Mutating a minibinder against an insect bromodomain protein

The target was a bromo domain-containing protein from Endopterygota, possibly just one domain of it.

Target sequence: MSKRRRTSSITSKSQEDDSLDSLEASTSSGPTMRKRKRHQDPVELIQQLYDMVRNHKKKDGSLLCDTFIRIPKRRQEPGYYDVVSNPIDLLKVQQKLRTDEYENVDELQSDIELLVNNTKSFYKRTSQEHKDASELWELFISTKNNSTTAAIKNFSS

Starting binder, 67 residues: PLTGEEFYEKLQKKYGPRMSLLNLITYAKNYAKNLPDKEKKKFYSFFAKEIAEQLKEEEEEAKKANQ

In silico complex, binder last:
């Protein structure tokens, strides 16, 4: 139904992958436009890690990441910008994913860490925002570790 | 084509001396895909050794933090 995957493949480089620069020499082996799951491709891995974290639900069923989608606007919370010199939110991270601005997972990790540290710098340690930021960081690191374990198992073949 | 050691040195110069294991594995596999079989075997052997060494270091750090 909403089968706009072709459009996605043009903007997102991982799936239907005709588009791409780094090694786009047709990541697909014949049939084109098919999503091709090439584990350990940097771009696909970055997107996979982001999606797993983005879709994580807390015990109450709400998405953990919803708190981090948008930082307050400067007019609404000027004190935020007095404490945080390099603001970032998940809208920006998603934008960078769409435009292929991340070369590898460590660059994504740096932006997630920045977002987490910004949140912890502004909100009190007892606040829900501070607790959610800690949970986000632990989730990201745990997810990356699981991906690392899988990559190691698949490497020595 | 580069050997595993030469490729590792280039990665370290570009991304720093201690990139994550996940990045290291991902870049190594991506480069090795198109290597001739003989060079691919040597390449993988080099990186399997580097991965094992980094895992050992991480395990030792984890034991230390646990004490």

The site combined a largely nonpolar helical surface (including P42, L45, V105, T148, A151, I152 and F155) with a polar edge at E103, N104 and D106. All structures and effects on binding were computed, and none was measured. Each mutant was compared with the working design, the best binder up to that point. Mutations always refer to the binder.

Y15R replaced a helix 1 tyrosine that hydrogen-bonded to target E103. The prediction was that it greatly weakened binding, and the mutant could not be docked reliably. Arginine might have paired with glutamate, but its flexible chain was apparently a poor substitute for a ring.

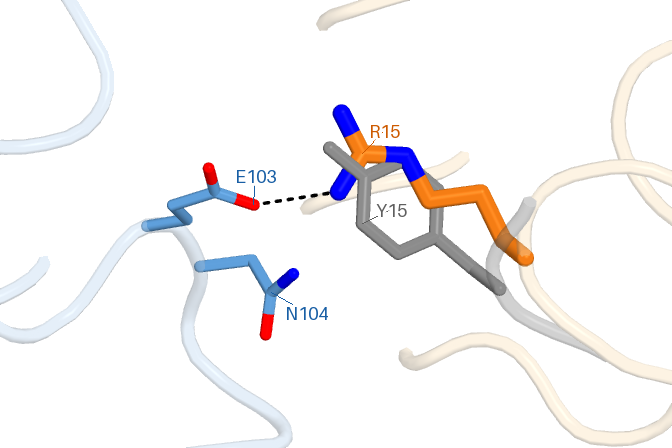
Y15R near target E103 and N104, with the old side chain gray, the new one orange and target residues blue. The close-ups each come from a single predicted structure, whose polar contacts are dashed; some don't hold up in repeat predictions, and the text doesn't count them.

N30Q lengthened a helix 2 residue that only grazed target L23. For predicted binding it was beneficial, and the mutant became the working design. Glutamine rested against target P42, probably thanks to its extra methylene. The binder also shifted, and its K29 lost a hydrogen bond to the backbone of target N154.

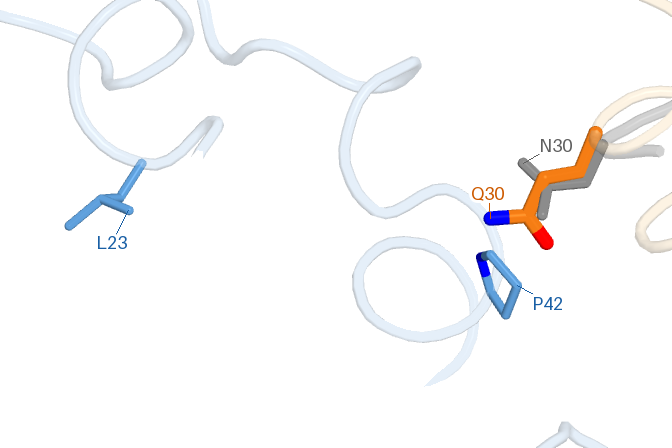
N30Q with target L23 and P42.

Y44K changed a helix 3 tyrosine that lay against target F155. When it was introduced, modelled binding held steady, and the working design stayed as it was. Lysine still contacted F155, suggesting that its hydrocarbon stem could stand in for the ring.

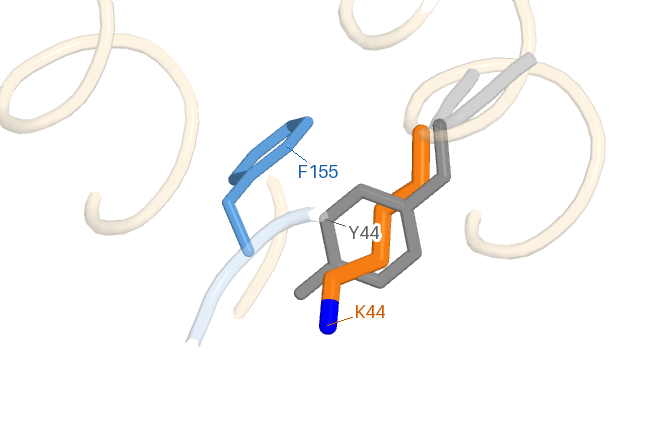
Y44K beside target F155.

K14H, I25V and Y27H came together. K14 formed a salt bridge with target E103, I25 sat against target A151, I152 and F155, and Y27 hydrogen-bonded to target N104 and the E103 backbone. The set was expected to weaken binding severely and was dropped. No dependable complex emerged. Lost charge and shorter side chains could each have contributed.

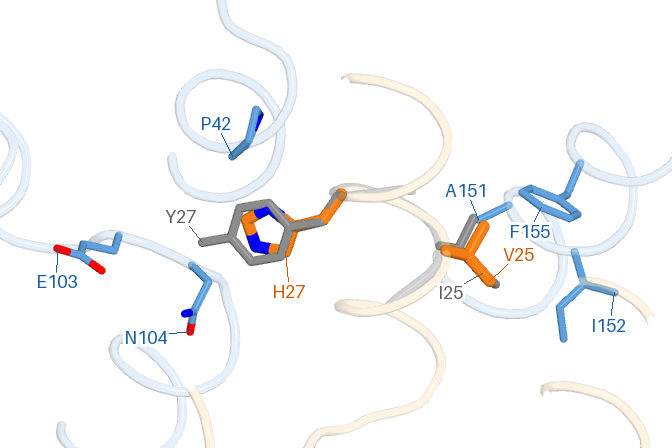
I25V and Y27H overlaid on the earlier complex, near target E103, N104, A151, I152 and F155.

M19L altered a loop residue that just brushed target D106. As far as computed binding went, it was detrimental and was not kept. Leucine made equally little contact. Elsewhere, binder I51 gained packing on target I152, while N23 and Q30 lost theirs on target D106 and P42, hinting at an indirect effect through the loop.

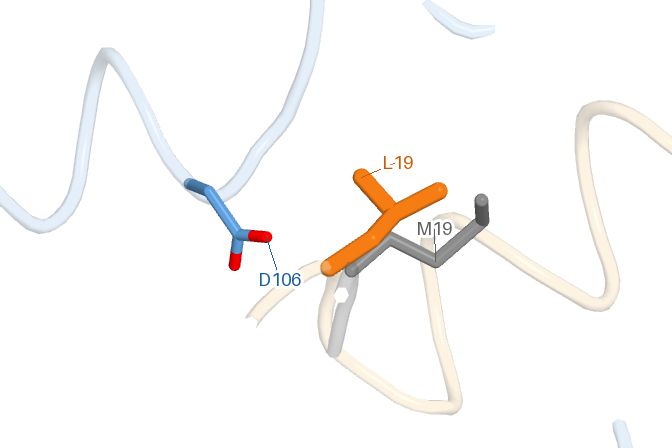
M19L beside target D106.

N23W replaced a helix 2 asparagine that hydrogen-bonded to target N104, D106 and the V105 backbone. With it in place, predicted binding declined sharply, and the binder had no reliable placement. The bulky indole probably could neither fit there nor reproduce the small amide's bonding network.

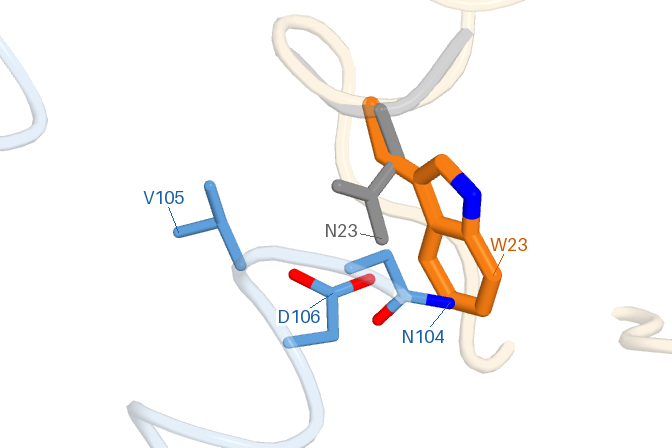
N23W overlaid on the earlier complex, with target N104, V105 and D106.

T26M and K29N in helix 2 were combined with Y44K. T26 touched target D41 and P42, while K29 and Y44 both touched target F155. The trio was predicted to strengthen binding, and all three entered the working design. M26 lay against target P42 and N104, and N29 and K44 stayed on F155. Binder I51 gained contact with target I152, while Y27 lost its bond to the target E103 backbone. Methionine's reach may have helped, but no mutation could be credited alone.

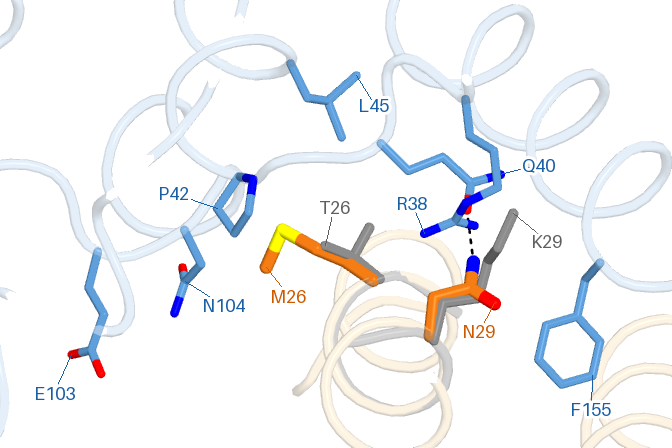
T26M and K29N, with the old binder overlaid on the new complex, near target P42, N104 and F155.

The next mutant carried P1W, Y15Q and N29W. P1 had no lasting target contact, Y15 bonded to and leaned on target E103, and N29 touched target F155. For modelled binding the set was highly detrimental and was discarded. W1 made no stable contact, Q15 bonded to target N104, and W29 reached target Q40 as well as F155. Binder Y27 regained its backbone bond, but K14 lost its salt bridge and N23 its bonds to target N104 and V105. Disruption of the polar edge plausibly outweighed the gains.

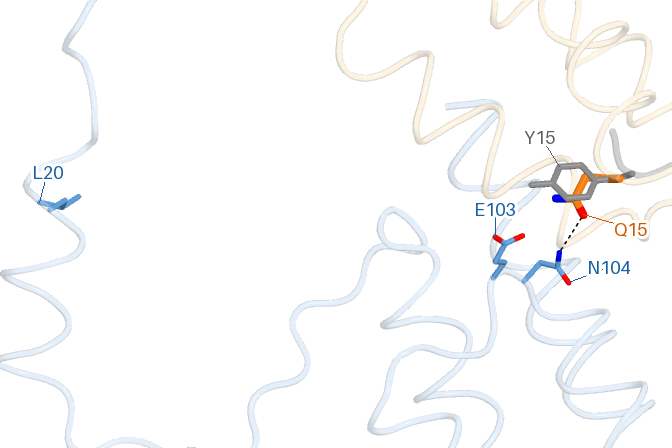
Y15Q with target L20, E103 and N104.

Y15E, L22H and K33F changed the tyrosine at target E103, a helix 2 leucine against target L45, V105 and S147, and a lysine without a regular partner. When they were introduced, computed binding fell steeply, leaving no trustworthy complex. Charge repulsion from E103 and a polar histidine in a nonpolar pocket were both possible causes.

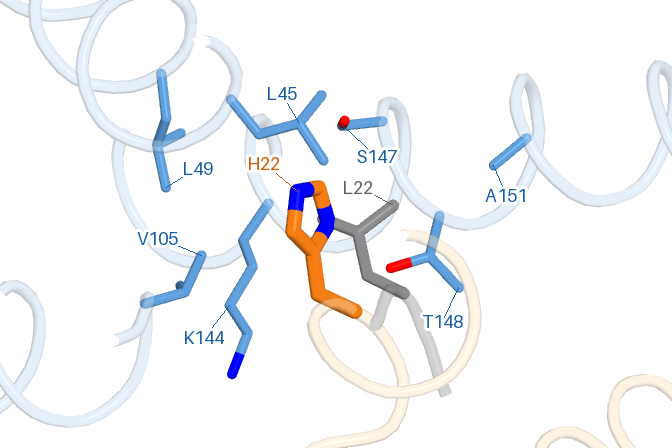
L22H among target L45, V105, K144, S147 and T148.

Y15H altered the tyrosine bonded to target E103, this time without other mutations. The expectation was that it left binding about unchanged, so tyrosine stayed. Histidine only skimmed target E103 and N104, and binder N23 lost packing on target D106. Given the results with arginine, glutamine and glutamate, a ring may have mattered more here than the hydrogen bond.

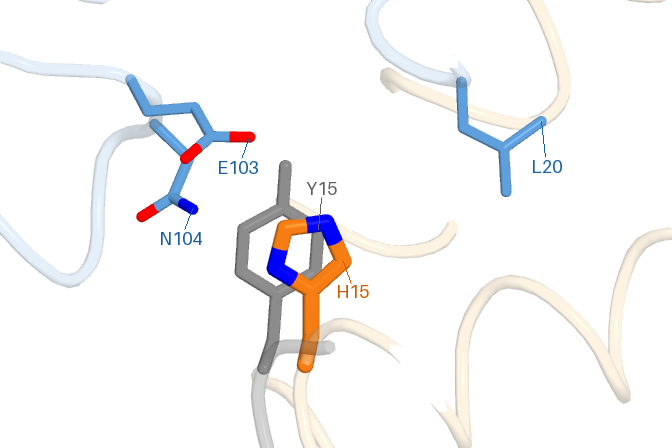
Y15H with target L20, E103 and N104.

A48M enlarged a helix 3 alanine that scarcely reached target F155. In terms of predicted binding it was beneficial, and it joined the working design. The binder shifted, and methionine settled against target F155 and S156, probably filling space that alanine had left empty.

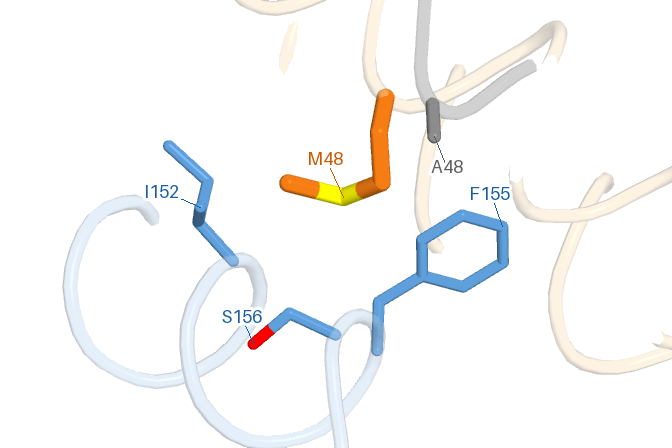
A48M with target I152, F155 and S156.

L22M replaced the leucine now nestled among target L45, V105, K144, S147 and T148. Once it was introduced, modelled binding declined heavily, and leucine was retained. Methionine kept three of those partners but lost L45 and T148. The pocket seemed to need leucine's branched shape as well as its nonpolar character.

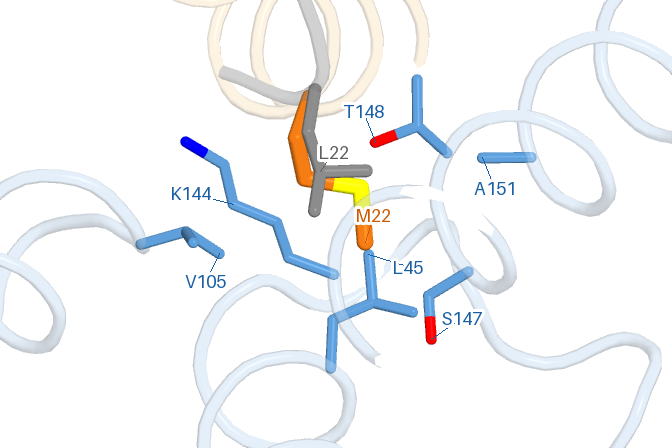
L22M among target L45, V105, K144, S147 and T148.

M48I exchanged the methionine against target F155 and S156 for a branched residue. The prediction was that binding stayed much the same, and M48 remained. Isoleucine touched only F155, suggesting that nonpolar bulk against that ring mattered more than reaching S156.

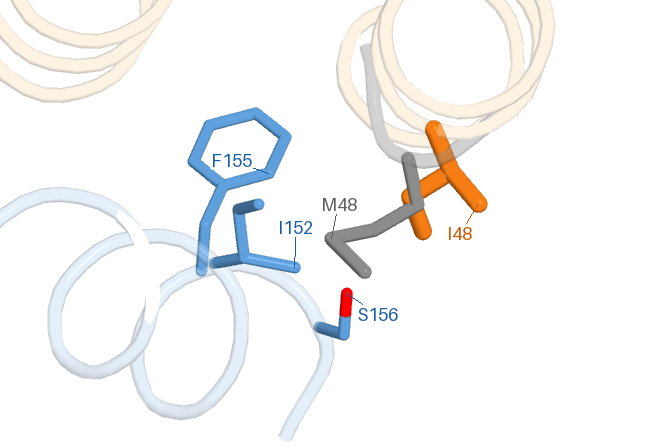
M48I with target I152, F155 and S156.

Q30K, Y31F and K44A were made together. Q30 touched target L23 and P42, Y31 had no consistent contact, and K44 lay along target F155 and hydrogen-bonded to its backbone. For expected binding the combination was very detrimental, and no convincing complex formed. Alanine could not supply lysine's side-chain contacts, and a charge at position 30 may have suited its nonpolar neighbors poorly, but the effects were not separated.

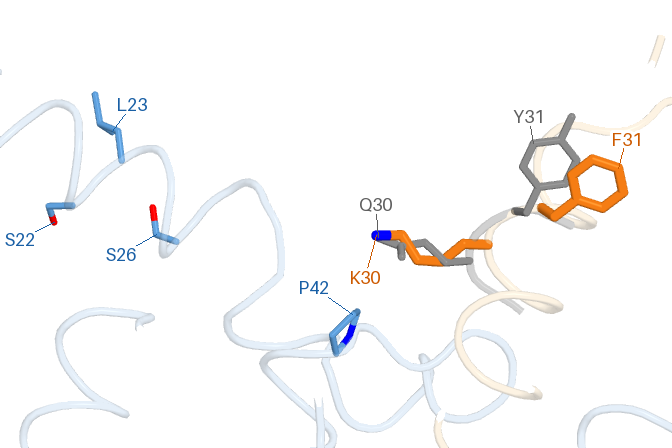
Q30K and Y31F near target S22, L23, S26 and P42.

S20K, L22Y and I25T changed a loop serine that bonded to target D106 through both backbone and side chain, the leucine beside target L45 and V105, and the isoleucine against target A151, I152 and F155. With these introduced, predicted binding dropped drastically, and the binder's position became uncertain. Lost serine bonding, crowding by tyrosine and threonine's polarity could all have played a part.

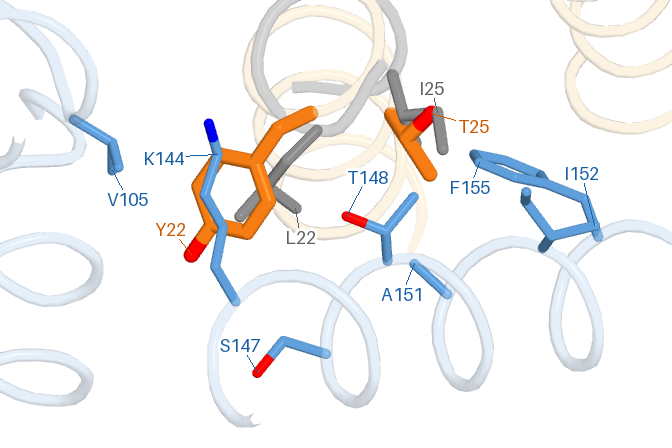
L22Y and I25T near target V105, T148, A151, I152 and F155.

K33L replaced a helix 2 lysine in faint contact with target Q40. It was computed to leave binding roughly unchanged and was not adopted. The binder shifted, leucine met target H39, and binder Y27 lost packing on target N104, so the gain and loss may have canceled.

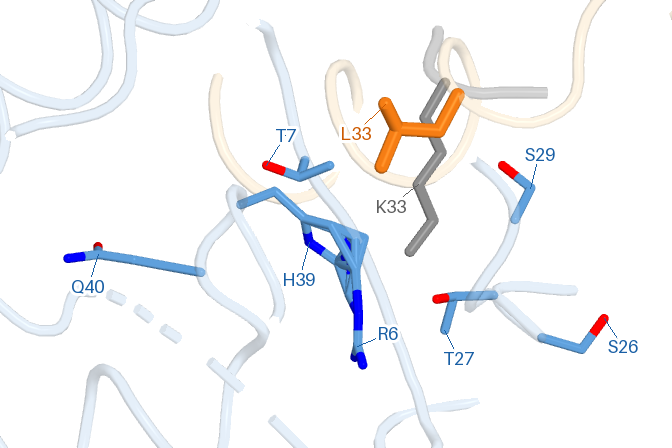
K33L near target H39 and Q40.

The best design overall carried T26M, K29N, Q30 in place of N30, Y44K and A48M. Its interface was modelled with confidence, and its predicted binding was far better than that of the starting binder.

Final sequence: PLTGEEFYEKLQKKYGPRMSLLNLIMYANQYAKNLPDKEKKKFKSFFMKEIAEQLKEEEEEAKKANQ

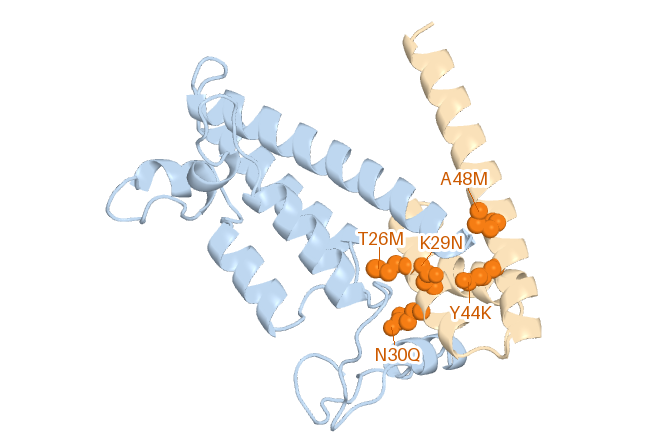
The final complex, with the target pale blue, the binder pale orange and the changed side chains as orange spheres.

The predictions favored a binder that matched both parts of the site. On the nonpolar surface, they favored leucine at binder position 22, in the pocket around target L45, V105 and T148. Binder I25, F47, I51 and a sizable nonpolar residue at 48, either methionine or isoleucine, surrounded target F155, while position 44 accepted tyrosine or lysine. Target P42 was covered by binder M26 and Q30, although only the glutamine was shown to help by itself.

On the polar edge, the predictions favored a small amide at binder position 23 and a ring, tyrosine or histidine, at 15. Binder K14, S20 and Y27 supplied further bonds to target E103, D106 and N104, respectively, but were never mutated singly. The changes to avoid were arginine at 15, leucine at 19, great bulk at 23, even a conservative methionine at 22, and combinations that disturbed several established contacts at once.